The target is a DUF6894 domain-containing protein from Alphaproteobacteria, with this sequence: MGRFYFHLKSAGVVIPDEEGQDLPSLSVAQCEALSSARELLANAIKAGRSELPESFVIADEEGRVLDTIQLATVRPKSLNK

The starting binder is an antibody Fv: VH: QVQLQQPGTDLVKPGASVKLSCKASGYDFTDNRMHWVKQRPGQGLEWIGNINPYNGSTNQNEKFKNKATLTVDKSSSTAYMHLSSLTSEDSAVYYCAILQNSSFYWGQGTTLTVSS VL: DIVMTQSQKFMSTSVGDRVSVTCKASQNVYIALAWYQQKPGQSPKALIYSATDRYSGVPDRFTGSGSGTDFTLTISDVQSEDLTEYFCEQHESTPVTFGGGTKLEIK

Folding the sequences together gives this model.
Amino acid sequence: MGRFYFHLKSAGVVIPDEEGQDLPSLSVAQCEALSSARELLANAIKAGRSELPESFVIADEEGRVLDTIQLATVRPKSLNK
Amino acid sequence: QVQLQQPGTDLVKPGASVKLSCKASGYDFTDNRMHWVKQRPGQGLEWIGNINPYNGSTNQNEKFKNKATLTVDKSSSTAYMHLSSLTSEDSAVYYCAILQNSSFYWGQGTTLTVSS
Amino acid sequence: DIVMTQSQKFMSTSVGDRVSVTCKASQNVYIALAWYQQKPGQSPKALIYSATDRYSGVPDRFTGSGSGTDFTLTISDVQSEDLTEYFCEQHESTPVTFGGGTKLEIK
Repeated sequence: MGRFYFHLKSAGVVIPDEEGQDLPSLSVAQCEALSSARELLANAIKAGRSELPESFVIADEEGRVLDTIQLATVRPKSLNK
Repeated sequence: QVQLQQPGTDLVKPGASVKLSCKASGYDFTDNRMHWVKQRPGQGLEWIGNINPYNGSTNQNEKFKNKATLTVDKSSSTAYMHLSSLTSEDSAVYYCAILQNSSFYWGQGTTLTVSS
Repeated sequence: DIVMTQSQKFMSTSVGDRVSVTCKASQNVYIALAWYQQKPGQSPKALIYSATDRYSGVPDRFTGSGSGTDFTLTISDVQSEDLTEYFCEQHESTPVTFGGGTKLEIK
């Protein structure tokens, strides 16, 4: 169990997650980030948007970057059938 | 697109020190911790530690805390690992790597040979 | 430290066969497990992330399965270029630890 922070990078700006979320492990945090990234990409495709958010940064309470999920490499779940 | 450039080889004498480099490109250098991994034939892969390029904070494997010192130079997007008091046990391939999309992306590795 | 065990150091197989490489973690690593292929003289190449997800560009014949402590990389329809070394890695907790590797050889 730990507190994880999911910062969003978009258009060169960091939108910090100030609250965080208590999750049992890094692997659960990675699943949450991937799910959120896939949903954001799917919504952007449906809306015909030309600009996508760049990445989710997973950090711990001490601000250590644990993983970065690049949205450009994430395939939407709805496209996977 | 992501590139982690490492010198291919280095030959050093026992007792010396060496500073291995890893130049990053194709991503924002401060987004990912830089990891270092040692690979010896027959010994497999050993994680040495990582460094957060944004603030310089480190996590190190206890086995290596008196052997390896990790630093970064943000202006050149380069991570460094200093190895001290070299012995033949330090002869290995040393990789830098970043955790991205839930797996490591690896540099090409530097083969360090410690020999008389 | 979480010990990652690949019980078979060598496995013999033939082109066209199905082979499974196993990896056991000494503690629950959930899905924070990746599989790598490493050819001689090359850096590791990621095949599978999050225990089961295939990287783009990795052939469909590579399948990851398992969660928690028991993990399997299955190669269906083995090709000659697949006759090399495979290892698992956990990043659930530090230190990051690796399996000892399994080398696939021609039968």

Binder residues carry H: or L: for the heavy or light chain, and target residues have no prefix. Numbering runs sequentially along each chain. Every structure and every effect on binding here comes from computation, with no experiment behind it.

The site has two parts. The heavy chain meets K9 and the stretch from R64 to T73, with CDR-H3 hydrogen-bonding along the strand that holds D67, T68 and Q70. The light chain covers S25 and the helix that follows, including S27, Q30 and R38. Each round edits the template, meaning the best design so far.

## Round 1: L:I31K

With L:I31K in CDR-L1, computed binding goes down sharply. The isoleucine rests against C31, whereas the lysine variant has no reliable placement on the target. Trading a hydrophobic contact for a flexible, charged side chain may be costly in this background. The starting design remains the template.

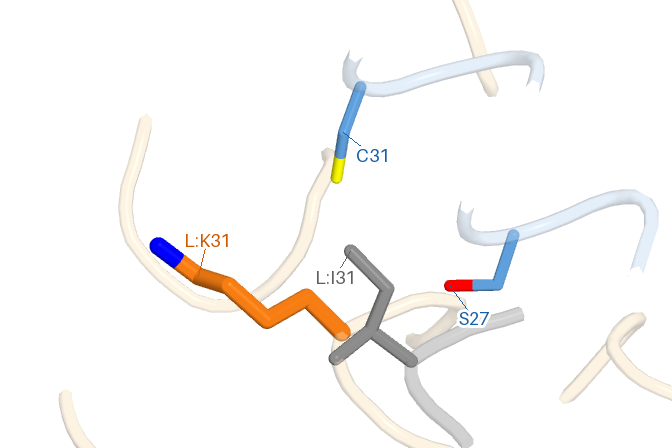
L:I31K beside S27 and C31, with the old side chain in gray, the new one in orange and target residues in blue. Here and below, any dashes link polar atoms that lie close in one sampled model; the discussion ignores those that don't recur across predictions.

## Round 2: L:P95R

The CDR-L3 edit L:P95R gives a poorer predicted binder. The proline has no consistent contact with the target, and the variant's pose is uncertain, so contacts don't explain the loss. Proline restricts the backbone and might help shape this loop.

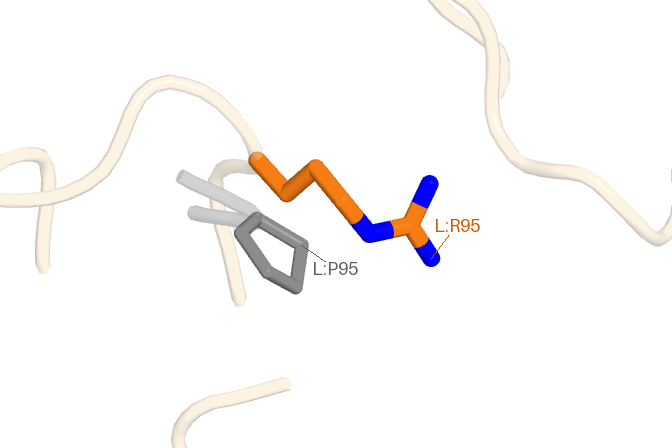
L:P95R, with no target residue near enough to draw.

## Round 3: H:R33T

Predicted affinity decreases with H:R33T in CDR-H1. The arginine lies against R64 and V65, which brings two positive charges close together. Threonine removes that repulsion but has far less surface for packing. That may be the cost, though the variant's position is too uncertain to tell.

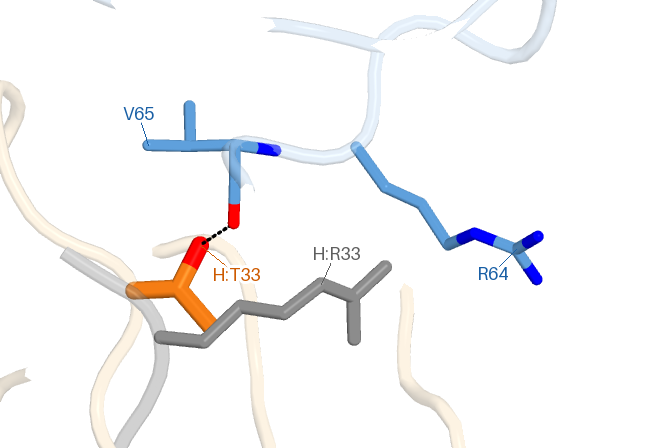
H:R33T next to R64 and V65.

## Round 4: H:D31H, H:R33N and L:H91G

Combining H:D31H, H:R33N and L:H91G is computed to be strongly unfavorable. In the template, H:D31 forms a salt bridge with K9, H:R33 touches R64 and V65, and L:H91 in CDR-L3 hydrogen-bonds to Q30. Histidine lacks aspartate's negative charge, and glycine has no side chain to offer Q30. No dependable pose emerges, and the blame can't be assigned to one edit.

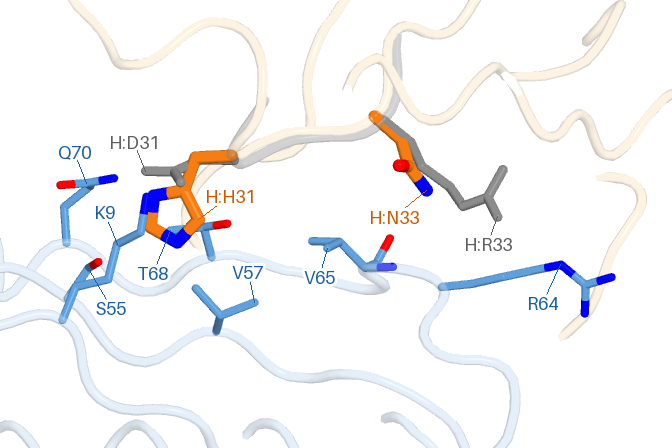
H:D31H and H:R33N laid onto the template's pose, near K9, R64, V65 and T68.

## Round 5: H:N32W, H:L99M and L:D53N

The modelled interface deteriorates badly under H:N32W, H:L99M and L:D53N. Beforehand, H:N32 hydrogen-bonds to T68, H:L99 sits against D67, and L:D53 in CDR-L2 forms a salt bridge with R38. Tryptophan may be too bulky beside the strand, and asparagine gives up the charge that pairs with R38. With the variant's placement unresolved, both explanations are guesses.

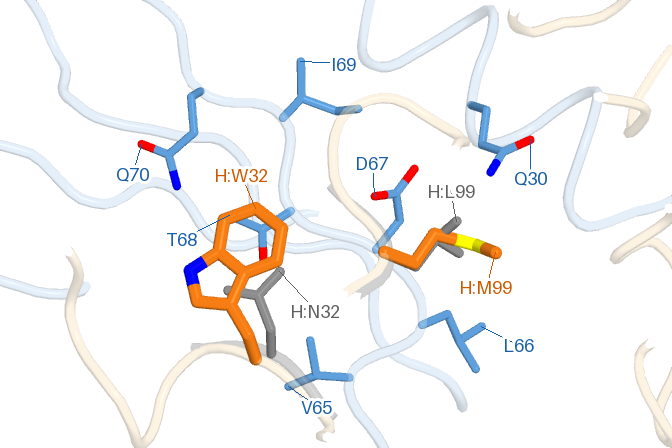
H:N32W and H:L99M overlaid on the template's pose, with Q30 and the stretch from V65 to Q70.

## Round 6: L:Y49H and L:D53Y

Computed binding goes down when L:Y49H is paired with L:D53Y. The framework residue L:Y49 only grazes L34 and R38, while L:D53 supplies the salt bridge to R38. Losing that acid is a plausible cost, as in round 5, but neither round isolates it or yields trustworthy new contacts.

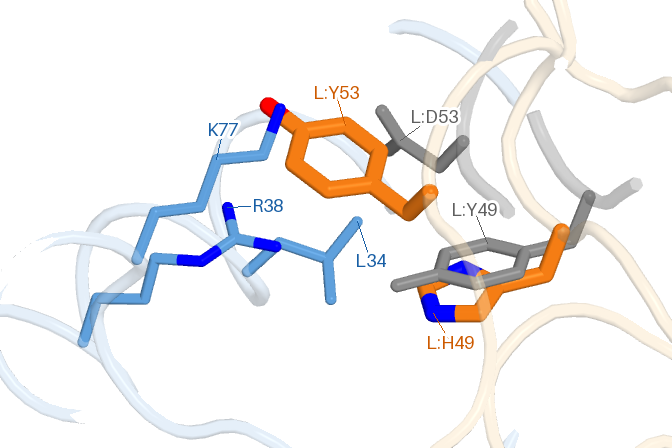
L:Y49H and L:D53Y with L34, R38 and K77.

## Round 7: H:R33N, H:N55T and H:S103A

H:R33N, H:N55T and H:S103A, one edit in each heavy-chain CDR, make a much poorer predicted binder. Of the original residues, only H:R33 steadily touches the target, at R64 and V65. The variant can't be placed with confidence. Lost packing could contribute, as could changes in loop shape from the other two edits.

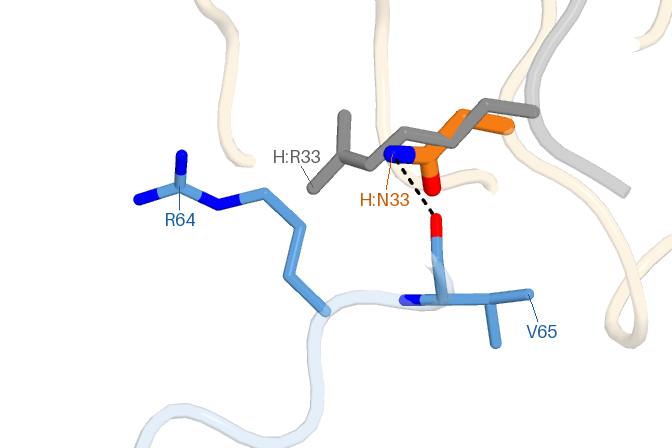
H:R33N alongside R64 and V65.

## Round 8: H:R33Y

With H:R33Y alone, predicted affinity decreases steeply. Tyrosine removes the positive charge near R64 while keeping a large side chain, yet no convincing pose results. A rigid ring may fit poorly where arginine can bend against R64 and V65. Together with round 3, this suggests that removing the charge is not enough by itself.

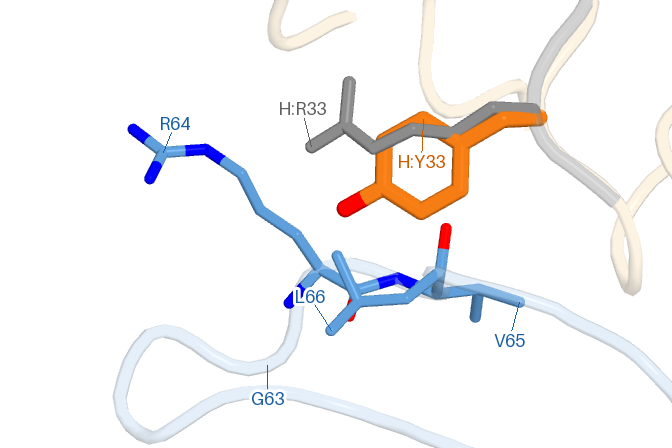
H:R33Y laid onto the template's pose, beside G63, R64, V65 and L66.

## Round 9: H:D28L and L:Y30F

The pair H:D28L and L:Y30F is computed to be unfavorable. H:D28 in CDR-H1 forms a salt bridge with K9, and L:Y30 in CDR-L1 leans on S25. The edits remove a charge from one and a hydroxyl from the other. Either could matter, and the uncertain model of this variant can't separate them.

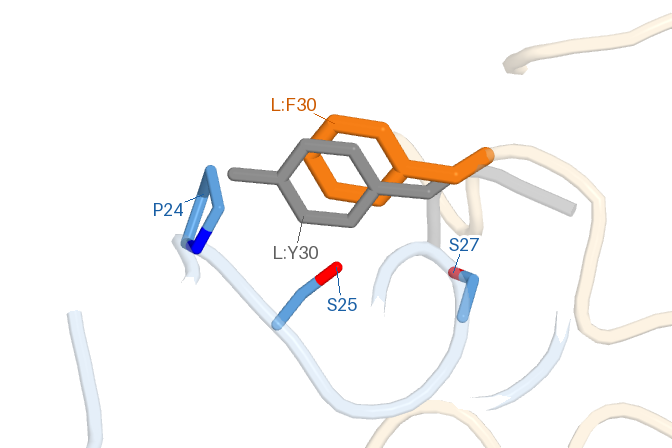
L:Y30F near P24, S25 and S27.

## Round 10: H:N59I

Computed binding goes down a long way with H:N59I in CDR-H2. The asparagine only brushes R64, and the variant has no well-defined pose, so contacts don't account for a loss this large. A branched hydrophobic residue may suit this polar edge poorly. The template is still the starting design.

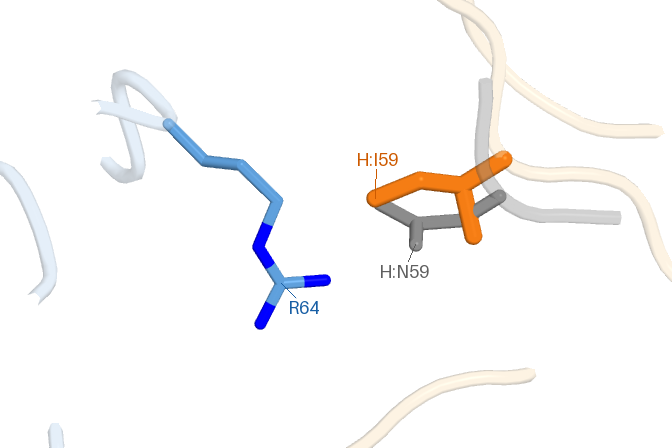
H:N59I next to R64.

## Round 11: H:R33T, L:I31K and L:P95R

With H:R33T, L:I31K and L:P95R together, the modelled interface improves, and all three edits enter the template. H:T33 hydrogen-bonds to the backbone of V65, and the like-charge pairing with R64 is gone. L:K31 bonds through its backbone to S27, replacing isoleucine's contact with C31. L:R95 has no steady target contact. Elsewhere, H:N101 gains packing against Q70, and L:E92 against S25 along with a hydrogen bond to the L26 backbone, while H:D31 loses its packing against K9.

Each of these edits is computed to be unfavorable alone in rounds 1 to 3, so their effects do not simply add. Perhaps together they let the Fv settle in a way that none supports separately.

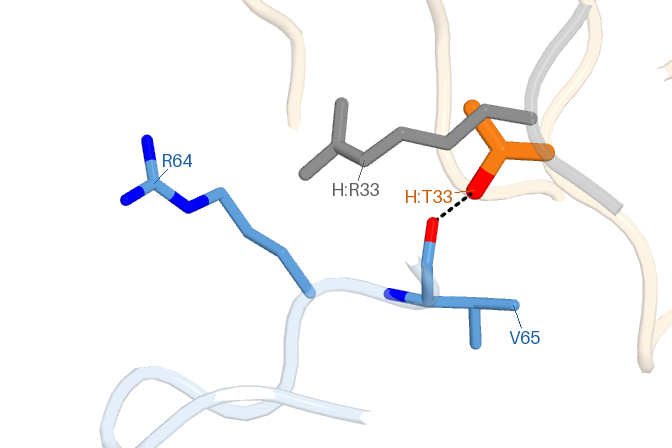
H:R33T with R64 and V65.

## Round 12: L:A32L

L:A32L in CDR-L1 produces a far poorer predicted binder. Alanine's methyl group sits against S27, near the start of the helix. The leucine variant finds no reliable fit, which suggests there is little room here for a larger side chain.

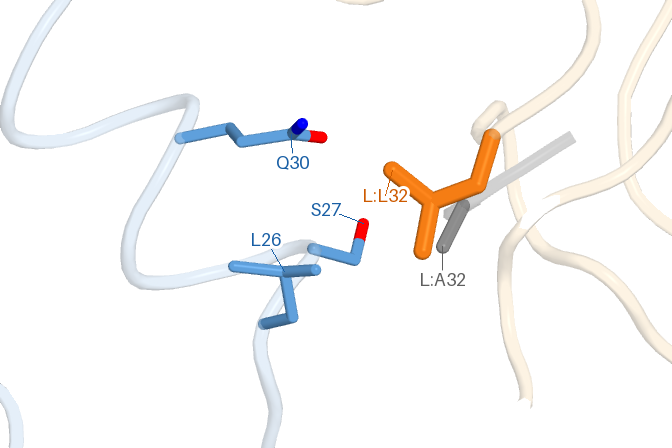
L:A32L beside L26, S27 and Q30.

## Round 13: H:N101V, L:A32S and L:H91L

Predicted affinity decreases greatly with H:N101V, L:A32S and L:H91L. In the template, H:N101 in CDR-H3 bonds through its backbone to D67 and T68, and through its side chain to T73 and the Q70 backbone. L:A32 touches S27, and L:H91 bonds to Q30. Valine and leucine can't make side-chain hydrogen bonds, a likely cost, although the edits are not separated and the new pose is uncertain.

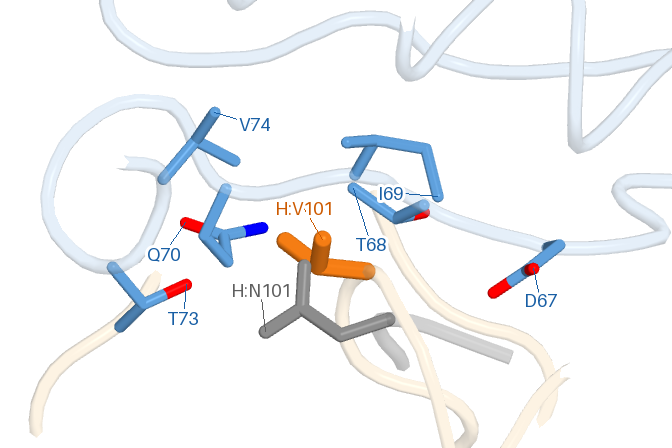
H:N101V overlaid on the template's pose, with D67, T68, Q70 and T73 among its neighbours.

## Round 14: H:D28G

H:D28G leaves computed binding essentially unchanged. The salt bridge to K9 disappears, and glycine hardly reaches that residue. Meanwhile H:D31 regains packing against K9 and H:N59 settles against R64, which may compensate. This salt bridge appears dispensable here, but the edit is not carried forward.

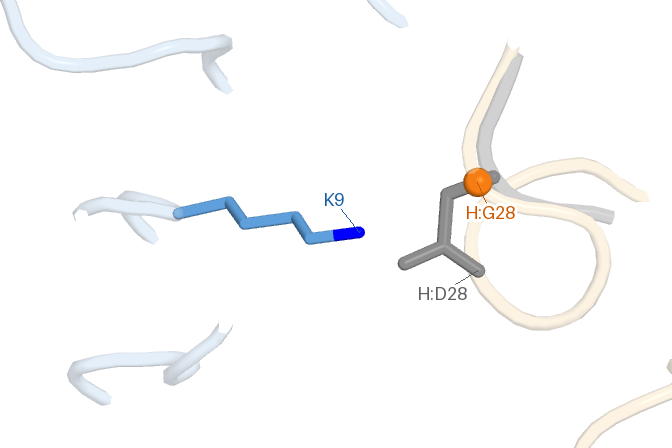
H:D28G near K9.

## Round 15: L:Y55K

Predicted affinity increases with L:Y55K in CDR-L2, and the edit joins the template. Neither tyrosine nor lysine touches the target consistently, so direct contacts don't explain the gain. Longer-range electrostatics or a subtle effect on neighbouring loops might be responsible.

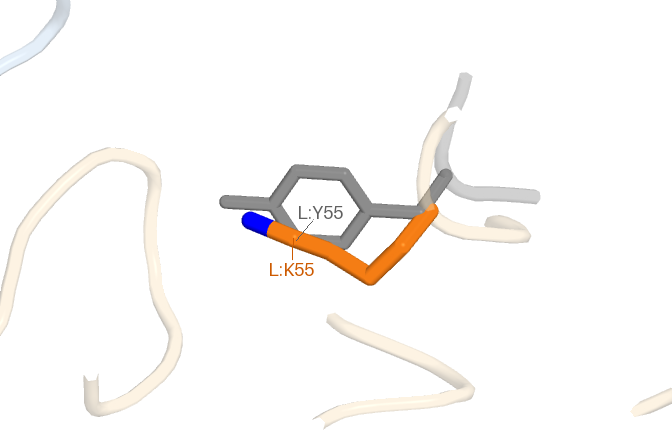
L:Y55K, with no target residue close enough to show.

## Round 16: H:N101S and L:K31Y

The modelled interface deteriorates with H:N101S and L:K31Y. Serine keeps the hydrogen bonds to D67, T68 and Q70 but loses asparagine's packing against Q70. L:Y31 retains the backbone bond to S27. New packing of H:D28 against K9 and L:Y30 against S27 does not rescue the pair. The shorter serine may fit less snugly, though the tyrosine could also be responsible.

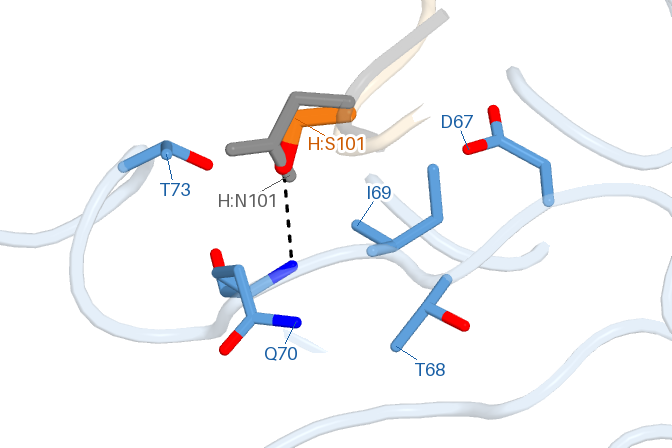
H:N101S along D67, T68, I69, Q70 and T73.

## Round 17: L:Y30V

L:Y30V is computed to be highly unfavorable. Tyrosine lies against S25, whereas valine touches S27 instead. L:A32 gains a backbone hydrogen bond to S27, but L:E92 also loses its packing against S25. The large ring seems to help seat both CDR-L1 and CDR-L3 around S25, which a short, branched side chain may be unable to do.

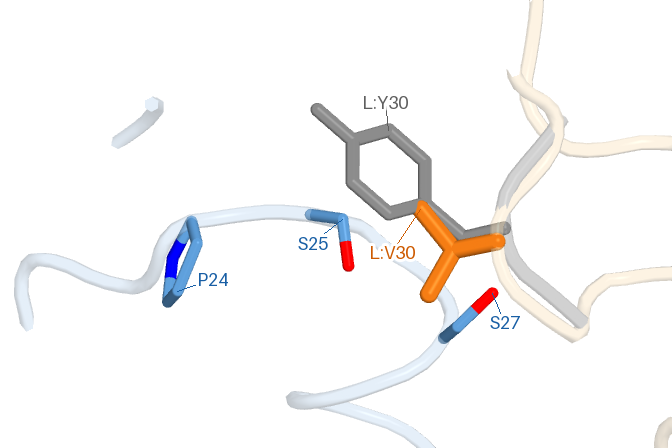
L:Y30V with P24, S25 and S27.

## Round 18: H:S102A and L:K31A

Computed binding goes up with H:S102A and L:K31A, and both edits are kept. H:A102 gives up serine's side-chain hydrogen bond to D67 but retains the backbone one, and L:A31 preserves the backbone bond to S27. H:Q100 gains a backbone bond to D67, while L:Y49 now rests against L34 and hydrogen-bonds to R38. Smaller side chains may let the surfaces sit closer, though neither edit can be credited alone.

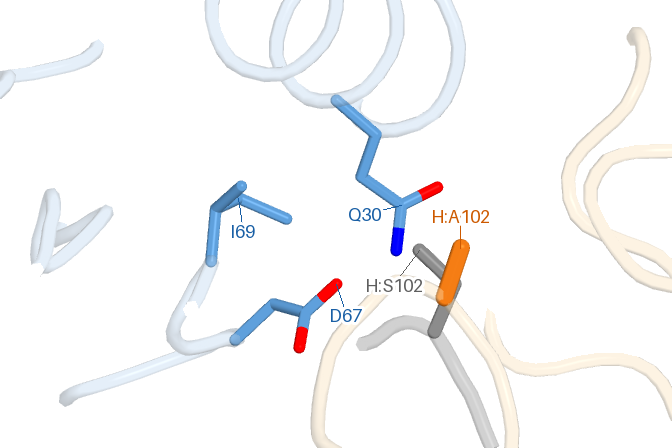
H:S102A near Q30, D67 and I69.

## The resulting design

The best design is the one from round 18: VH: QVQLQQPGTDLVKPGASVKLSCKASGYDFTDNTMHWVKQRPGQGLEWIGNINPYNGSTNQNEKFKNKATLTVDKSSSTAYMHLSSLTSEDSAVYYCAILQNASFYWGQGTTLTVSS VL: DIVMTQSQKFMSTSVGDRVSVTCKASQNVYAALAWYQQKPGQSPKALIYSATDRKSGVPDRFTGSGSGTDFTLTISDVQSEDLTEYFCEQHESTRVTFGGGTKLEIK

It differs from the start by H:R33T, H:S102A, L:I31A, L:Y55K and L:P95R, and is a far better predicted binder with a confidently modelled interface. Its light chain also reaches the target's C-terminal end. L:D53 now forms its salt bridge with K77, L:R54 bonds to the N80 backbone, and both L:R54 and L:D60 touch K81.

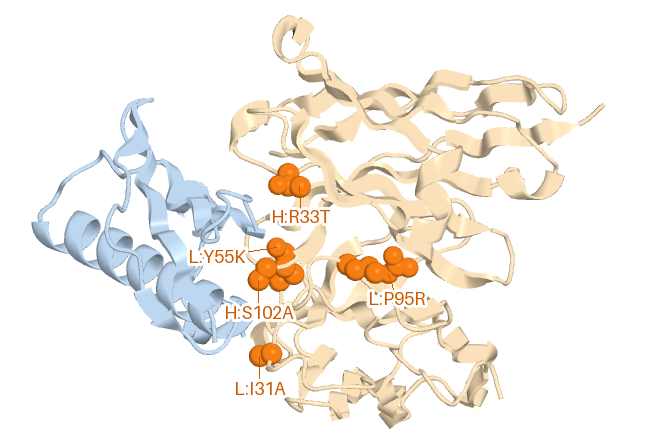
The whole final complex, with the target in pale blue, the binder in pale orange and side chains that differ from the start as orange spheres.

## What this target wants

Along the strand from D67 to Q70, the predictions favor a CDR-H3 that hydrogen-bonds through its backbone at H:Q100, H:N101 and H:A102, with asparagine's amide reaching the Q70 backbone and T73. CDR-H1 adds compact polar residues: H:D31 for the charge of K9, H:N32 for T68 and H:T33 for the V65 backbone. That threonine is favored only alongside its light-chain partner edits, and the acid at H:D28 appears optional.

On the helix side, the predictions favor a large aromatic at L:Y30 against S25 and a small residue at L:A32 against S27. The neighbouring L:A31 bonds through its backbone and seems not to need a long side chain. The best model also offers hydrogen-bond partners to Q30 and R38, through L:H91 and L:Y49, and an acid to K77, although these positions are only edited in combination.

The predictions argue against bulk at L:A32, valine in place of L:Y30, isoleucine at H:N59, tyrosine at heavy-chain position 33, and removing several polar contacts at once. They also favor judging edits in context, since residues with no steady target contact can matter, and edits that lower computed binding separately can raise it together.